The starting design is an antibody Fv directed at V-type ATP synthase subunit F from Candidatus Methanosuratincola. It sits across two target helices and the loops that follow them.

Target: MKIFFVGSPQLADGYKIAGVDPIAVATEDDFLQALQSLASNEEAGIVLMDSDYASAVKGKVEKLKIRSKLPVFIEVPGRKTGAAVDLKAMISRIMGVNV

Starting design: VH: QVQLLESGGKLVKPGGSLRLSCAASGFTFSKYAMIWIRQAPGKGLEWISYIKGNGSNIIYADSLMGRFTISRDNAKNSLYLQMNSLRTEDTAVYYCARLGVVKIIRGLYHHSIDHWGQGTLVTVSS VL: DIVMTQSPLSLPVTPGEPASISCRSSQSSLFLGVGNLLEWYLQKPGQSPQLLIYLASNRASGVPDRFSGSGSGTDFTLKISRVEAEDAGVYYCMQHSFDGYTFGGGTKVEIK

Here is the predicted structure of the unmutated complex.
Amino acid sequence: MKIFFVGSPQLADGYKIAGVDPIAVATEDDFLQALQSLASNEEAGIVLMDSDYASAVKGKVEKLKIRSKLPVFIEVPGRKTGAAVDLKAMISRIMGVNV
Amino acid sequence: QVQLLESGGKLVKPGGSLRLSCAASGFTFSKYAMIWIRQAPGKGLEWISYIKGNGSNIIYADSLMGRFTISRDNAKNSLYLQMNSLRTEDTAVYYCARLGVVKIIRGLYHHSIDHWGQGTLVTVSS
Amino acid sequence: DIVMTQSPLSLPVTPGEPASISCRSSQSSLFLGVGNLLEWYLQKPGQSPQLLIYLASNRASGVPDRFSGSGSGTDFTLKISRVEAEDAGVYYCMQHSFDGYTFGGGTKVEIK
């Protein structure tokens, strides 16, 4: 089972260091297509979605969450949050809730 | 050798129901997403439905949602299509097909339809 | 909804001559700036379809190098450099999207 992040390039490096496979996107269309690619991925367990992108395409994200039992799609803070985020602590909580 | 064999196609009346089966062999069935595609006589290909290897992430073509149900039994290496409220425009050869990984793009798997069954004919006529 | 338009509908070709088939999509297939989620399939007479080209330009295993795909975004071309009798059939483009799969209407290649 693998954990992916889909979102801005600026956040991707932090997730890579935390052991999450990053998928950096620059457009809403690439964001959606990456999510669908991961929904079809037999090895994907958890997909962390940059909330800046997820909020911009909320209807399609909700559609995907309804039809996908695995992977689990979870929104995480985007660049607009501005606050320091303890990625390892956040990832551990997500893993503990979804195990 | 990968093999997919559809069965269950026959003549049915409008409003009727029919269940198609697809027997899979030569690969680990549960690791592959499967799809149904149909082709009306003398017409083009039309995608119907998708199901992920674990049986989740089911998607239907918009025009067919609610009348058709895709399912799989991984213990029996079998894919199914339950078709209800059949109409004359559902007359077609129905193919089951496998999605296999053909390339990785920046960490994402790209899948293509790498194997097709021989098809089974469904005729909907009064 | 994605609309895929192929041209021509029918293409009679003399053996040994080149053939070119066009596919146009109402929605760009470009993904991550580098890949196009567009495929080509051939259905020979009396047979099931088979994969020829994936990601717009990559030949599937066992496909002869006389077949080539090109294009990006919304406009794509399949070329056969020298048509052989075994190339007769209907060629379909297909695009993967968030909501499923869309095939073009097909191009029938006939050997004269």

All structures and outcomes here come from computation, with no experiment behind them. Numbering is sequential along each chain and follows no antibody scheme.

In CDR-H2, heavy-chain Lys52 hydrogen-bonds to the backbone of target Ala39, Asn41 and Leu70. In CDR-H3, heavy-chain Leu108 packs against target Ile23, Ala34, Ser37 and Leu38. The light chain covers target Asp30 to Ala34 with CDR-L1 and reaches target Lys60 to Arg67 with CDR-L3. This design is the first lead.

Relative to the current lead, light-chain F98S is predicted to bind worse and is not kept. The phenylalanine lies against target Leu32, Lys60 and Leu64, and its backbone bonds to Arg67. Serine touches only target Gln36, and light-chain Asp99 loses its salt bridge to target Lys63. Serine is probably too small and polar to cover this leucine patch.

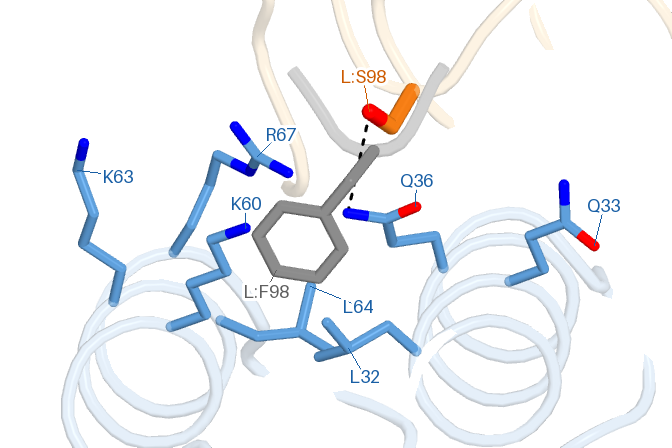
Light-chain F98S near target Leu32, Gln36 and Leu64, with the old side chain gray, the new one orange and target residues blue. These views use one predicted model apiece and draw its polar contacts as dashes; the text counts only contacts that most of the models share.

The prediction for heavy-chain G53N places it level with the lead, which stands. Glycine's backbone hydrogen bond to target Glu42 gives way to a glancing contact, while heavy-chain His111 gains packing on target Ser40. That bond appears dispensable here.

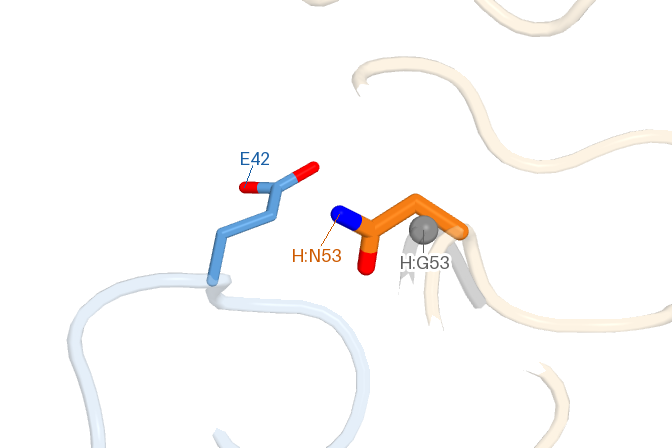
Heavy-chain G53N beside target Glu42.

For light-chain F31M, the forecast is poorer binding, and it is dropped. Methionine keeps the ring's contacts with target Gln33 and Ala34 but trades Asp30 for Ser37. Light-chain Leu32 loses its backbone bond to target Asp30, and heavy-chain Leu108 leaves target Ala34, so the flexible side chain may support its neighbors less well.

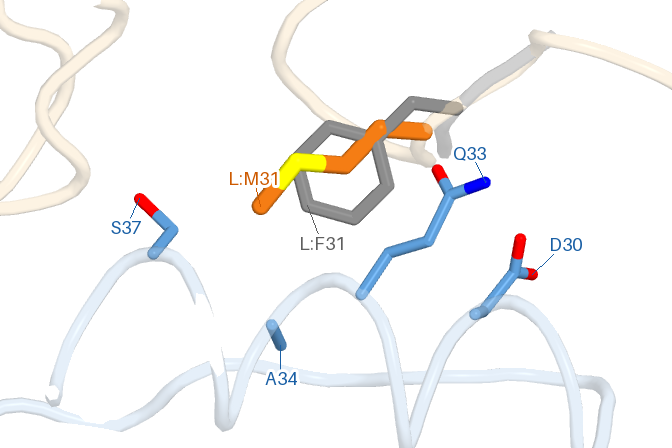
Light-chain F31M near target Asp30, Gln33, Ala34 and Ser37.

Heavy-chain Y50S/K52N/Y109K with light-chain F98E is expected to bind far worse than the lead and is set aside. Heavy-chain Ser50 loses the tyrosine's bond to target Ser40, and Asn52 replaces the lysine's backbone network with a bond to that same serine. Light-chain Glu98 pairs with target Lys60 but sits near the like charge of Asp29 and leaves Leu64. Any of these could contribute.

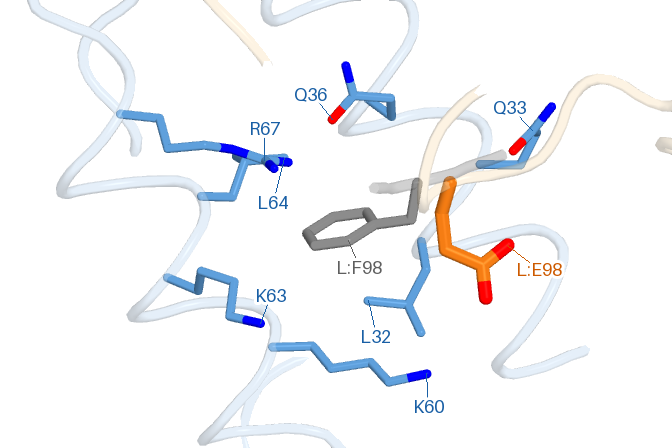
Light-chain F98E near target Leu32, Gln33, Lys60 and Leu64.

Modelling puts heavy-chain G53R with light-chain D99F level with the lead, so neither is kept. The arginine forms a salt bridge with target Glu42, while the phenylalanine gives up bridges to target Lys60 and Lys63 and packs on Lys60 instead. Gains and losses may cancel.

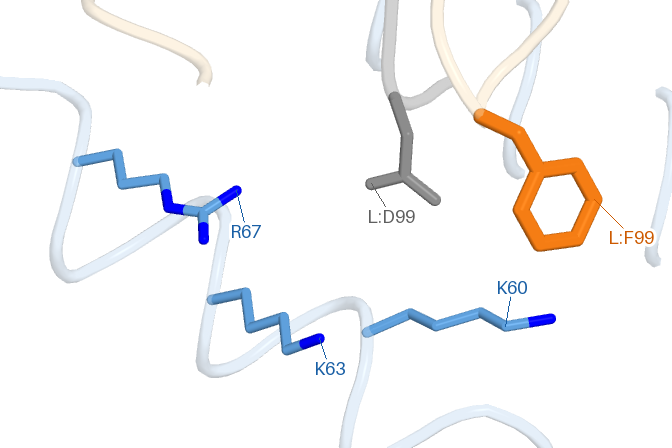
Light-chain D99F near target Lys60, Lys63 and Arg67.

Heavy-chain Y109Q brings improved predicted binding and becomes the current lead. Glutamine keeps the backbone bond to target Ser37 and the packing on Asn41, but loses the tyrosine's bond to Glu43. Heavy-chain His111 gains contact with target Ser40, as it also does in mutants that bring no benefit, so the contacts do not explain the gain.

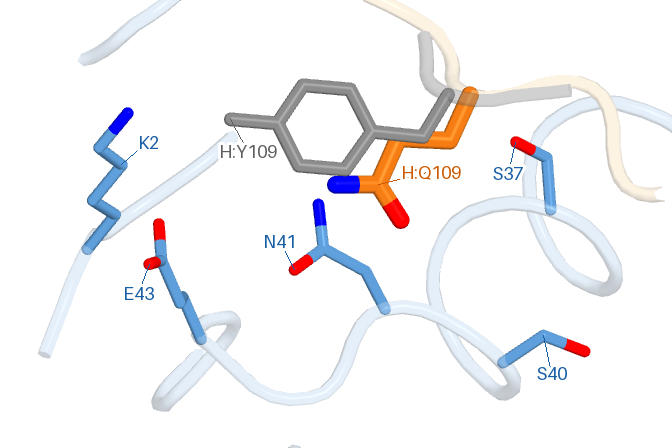
Heavy-chain Y109Q near target Ser37, Asn41 and Glu43.

Compared with this lead, heavy-chain N57H with light-chain F31K/F98H/D99S is predicted to bind far worse and is discarded. The mutant has no reliable placement on the target, so its contacts cannot be read. The replaced residues include two phenylalanines that pack on the target helices and the aspartate that pairs with target Lys60 and Lys63.

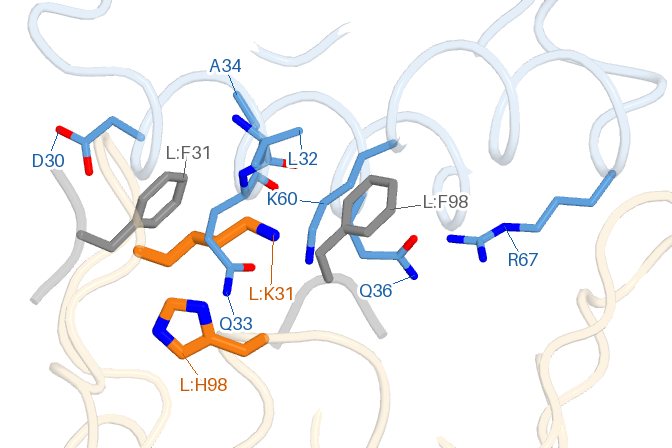
Light-chain F98H/F31K laid onto the earlier pose, near target Asp30, Leu32, Gln33 and Lys60.

Heavy-chain N54G/G107L with light-chain L32I/S97A is computed to fall far below the lead, which stays. Heavy-chain Leu107 adds packing on target Asp21 and Ile23, and light-chain Ala97 a backbone bond to target Gln36. However, light-chain Ile32 no longer packs on target Asp30, and heavy-chain Asn57 trades its bonds to target Arg67 for contacts with Ser68. No single cause stands out.

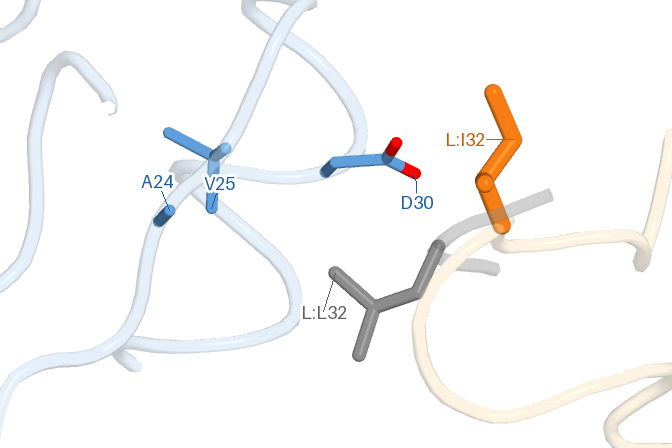
Light-chain L32I near target Ala24, Val25 and Asp30.

The predicted result of heavy-chain N57F with light-chain L30S is improved binding, and both are carried forward. In place of asparagine's bonds to target Arg67, the ring packs against target Ala39, Leu64, Arg67 and Ser68, plausibly filling a partly nonpolar hollow between the helices. The serine adds a backbone bond to target Gln33, and CDR-H2 gains bonds to target Glu42, Lys69 and Leu70. The two mutations cannot be credited separately.

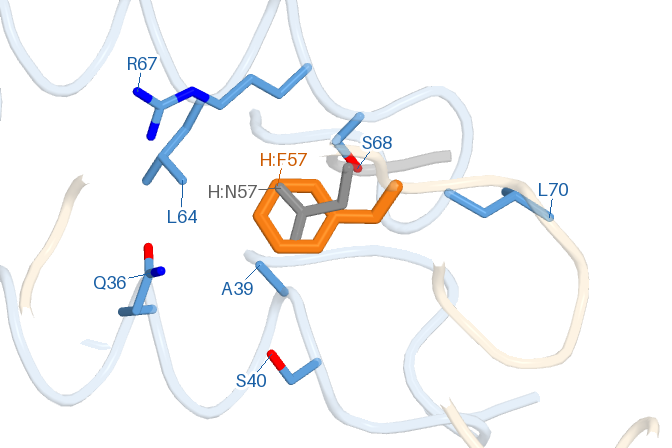
Heavy-chain N57F among target Ala39, Leu64, Arg67 and Ser68.

Against the new lead, heavy-chain S56D/F57I/G107N with light-chain F31L is expected to bind far worse and goes no further. Heavy-chain Ile57 keeps target Ala39 and Ser68 but misses Leu64 and Arg67, suggesting it is too short for the hollow. Heavy-chain Asp56 loses a bond to target Leu70, and light-chain Leu31 makes no stable contact. Heavy-chain Asn107 does gain a bond to the backbone of target Pro22.

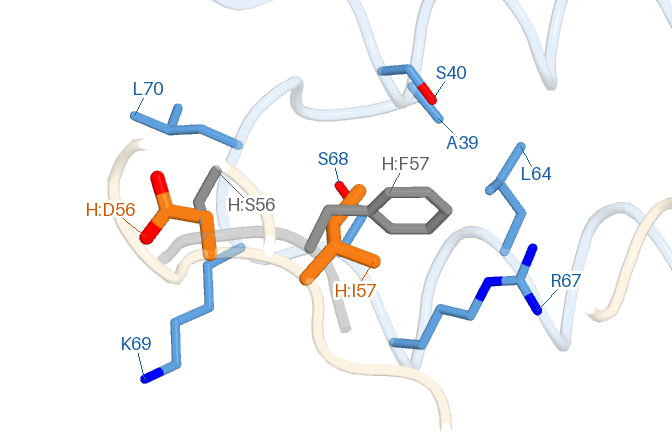
Heavy-chain F57I/S56D near target Ala39, Leu64, Arg67, Lys69 and Leu70.

The prediction places heavy-chain K52H with light-chain F98Y far below the lead, and both are dropped. Histidine only packs on target Ser40, losing all the lysine's backbone bonds, and neighboring CDR-H2 bonds to target Glu42 go too. Tyrosine bonds to target Lys60 but leaves Leu64 and Arg67. Both anchoring sites are disturbed at once.

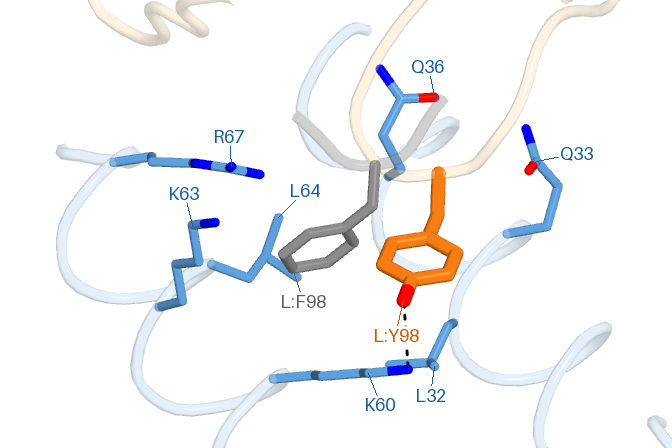
Light-chain F98Y near target Leu32, Lys60, Leu64 and Arg67.

For heavy-chain A33Q/S56R/I59V with light-chain F31L, the forecast is improved binding, making this mutant the current lead. Heavy-chain Gln33 reaches target Ser40, which alanine could not, while heavy-chain Tyr50 switches from that serine to target Gln36. Heavy-chain Arg56 pairs backbones with target Lys69 and Leu70, and Val59 keeps the packing on target Arg67. Light-chain Leu31 now packs on target Gln33 and Ser37, so its fit seems to depend on its surroundings. The gain belongs to the set.

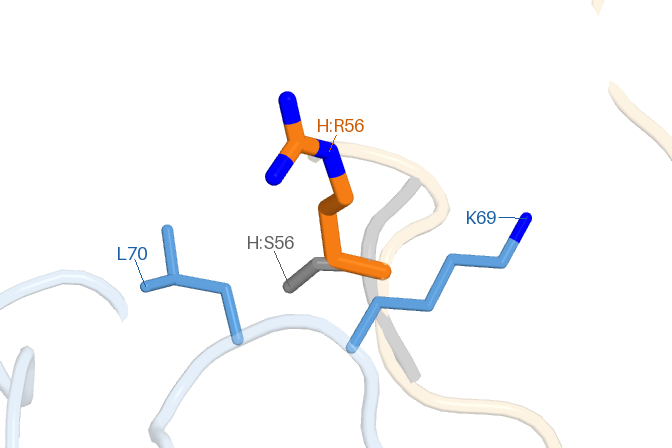
Heavy-chain S56R beside target Lys69 and Leu70.

Relative to that lead, heavy-chain K52G/F57V/L108I with light-chain S30I is predicted to bind far worse and is not kept. The Fv docks differently, with heavy-chain Val57 against target Glu28, Asp52 and Tyr53, and Ile108 against target Gln33 and Gln36. Removing the lysine and shrinking the ring may leave too little to hold the original pose.

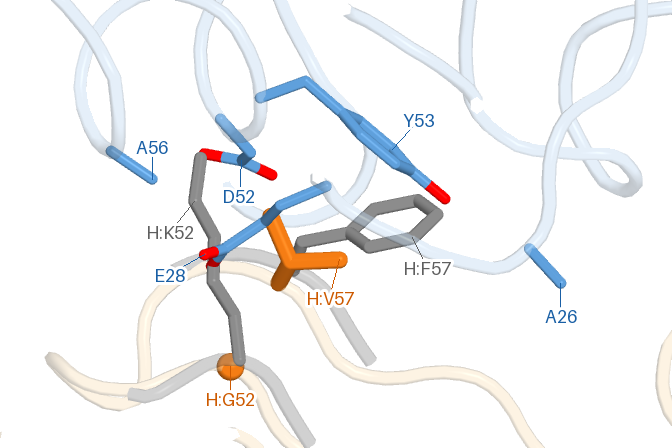
Heavy-chain F57V/K52G, with the old binder laid onto the new pose, near target Glu28, Asp52 and Tyr53.

Heavy-chain S30G/K52I/F57K with light-chain F98L is modelled far below the lead, which remains. Heavy-chain Ile52 has no side-chain donor for the target backbone and only packs on target Ser40, while heavy-chain Lys57 misses target Leu64 and Arg67. Light-chain Leu98 preserves much of the ring's packing but also loses target Arg67.

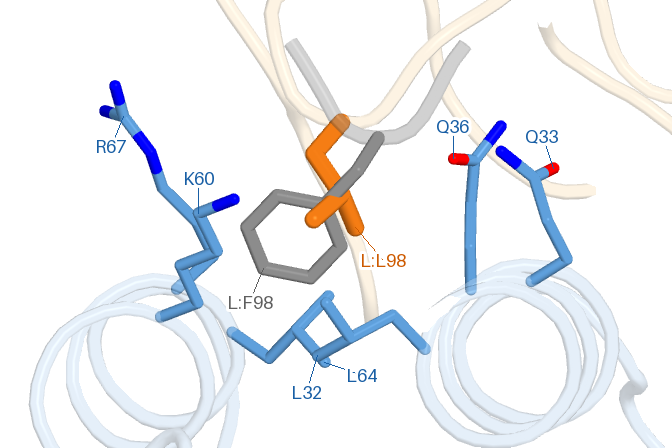
Light-chain F98L near target Leu32, Gln36, Leu64 and Arg67.

The expected outcome of heavy-chain G53H with light-chain L31F is poorer binding, so the lead is unchanged. Histidine packs on target Glu42, but the bonds to it from heavy-chain positions 53 and 54 disappear. The restored phenylalanine touches target Gln33 without reaching Ser37. Either change could be responsible.

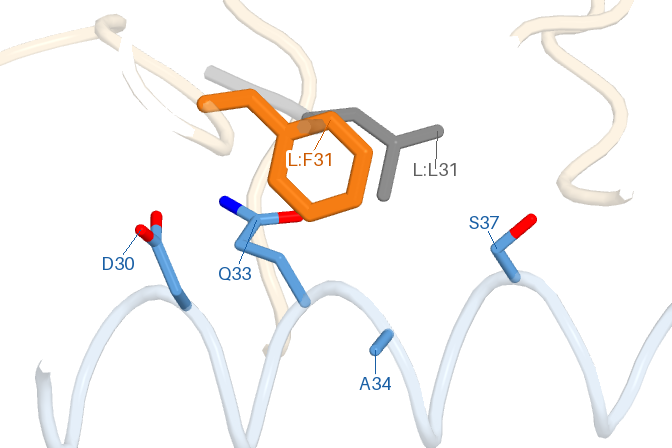
Light-chain L31F near target Gln33 and Ser37.

Heavy-chain K52D/F57I/Q109D with light-chain L32F is computed to bind far worse than the lead and is set aside. The two aspartates merely graze target Ser40 and Ser37, and a carboxylate cannot replace lysine as a donor to backbone carbonyls. Heavy-chain Ile57 again misses target Leu64 and Arg67. Light-chain Phe32 adds packing on target Ile23, apparently too little to compensate.

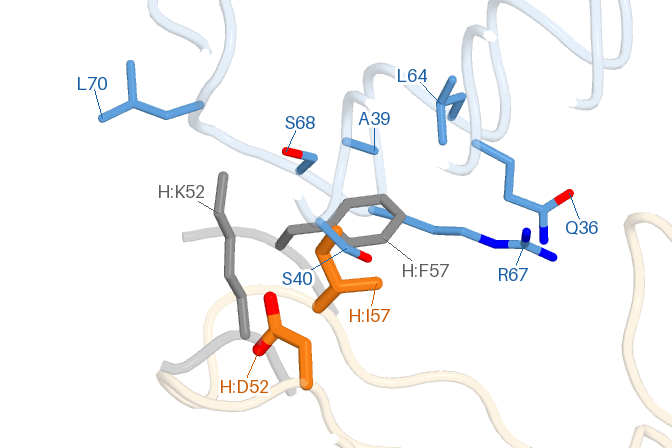
Heavy-chain F57I/K52D near target Ala39, Ser40, Leu64 and Arg67.

Modelling places heavy-chain S30Q/N54D/R56H with light-chain L32S level with the lead, and the mutant is not adopted. Heavy-chain Asp54 keeps its backbone bond to target Glu42 despite the like charge, and His56 still packs on target Lys69 and Leu70. Light-chain Ser32 loses the leucine's packing on target Val25 and Asp30. These positions seem fairly tolerant.

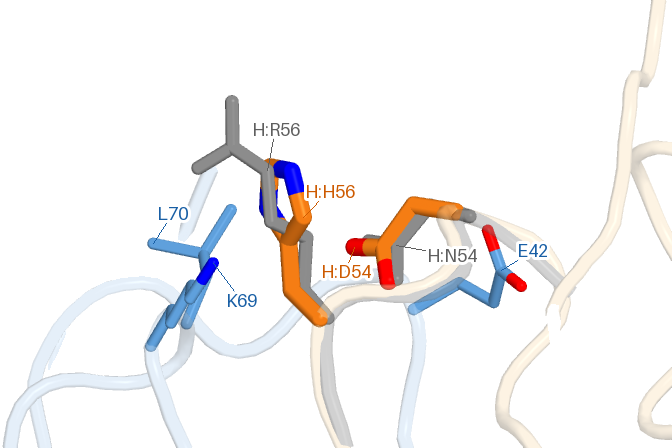
Heavy-chain R56H/N54D near target Glu42, Lys69 and Leu70.

The best design carries heavy-chain A33Q/S56R/N57F/I59V/Y109Q and light-chain L30S/F31L. It has a confidently modelled interface and is predicted to bind far better than the starting design.

Final design: VH: QVQLLESGGKLVKPGGSLRLSCAASGFTFSKYQMIWIRQAPGKGLEWISYIKGNGRFIVYADSLMGRFTISRDNAKNSLYLQMNSLRTEDTAVYYCARLGVVKIIRGLQHHSIDHWGQGTLVTVSS VL: DIVMTQSPLSLPVTPGEPASISCRSSQSSSLLGVGNLLEWYLQKPGQSPQLLIYLASNRASGVPDRFSGSGSGTDFTLKISRVEAEDAGVYYCMQHSFDGYTFGGGTKVEIK

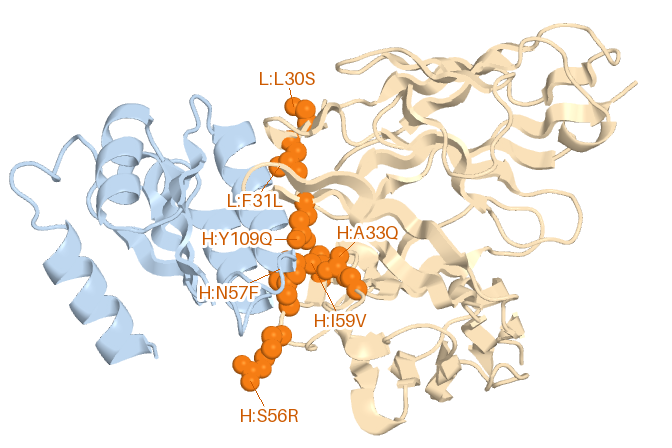
The final complex, with the target pale blue, the binder pale orange and side chains that differ from the start as orange spheres.

The predictions favor three anchors. Heavy-chain Lys52 supplies a long, positive donor to the backbone of target Ala39, Asn41 and Leu70. Heavy-chain Phe57 fills the space between target Ala39, Leu64 and Arg67, and light-chain Phe98 covers target Leu32 and Leu64. Every mutant replacing one of these residues is predicted to bind worse, although only light-chain F98S isolates the effect.

Around them, the predictions favor glutamine at heavy-chain 109, beside target Ser37 and Asn41. The best design also keeps heavy-chain Leu108 on the nonpolar patch at target Ile23 and Leu38, and neutral polar side chains at heavy-chain 33 and 54 for target Ser40 and Glu42. Heavy-chain 56 and light-chain 32 and 99 appear to allow more variety. The changes to avoid are a shorter or acidic residue at heavy-chain 52, smaller or more polar replacements for either anchoring ring, and methionine at light-chain 31.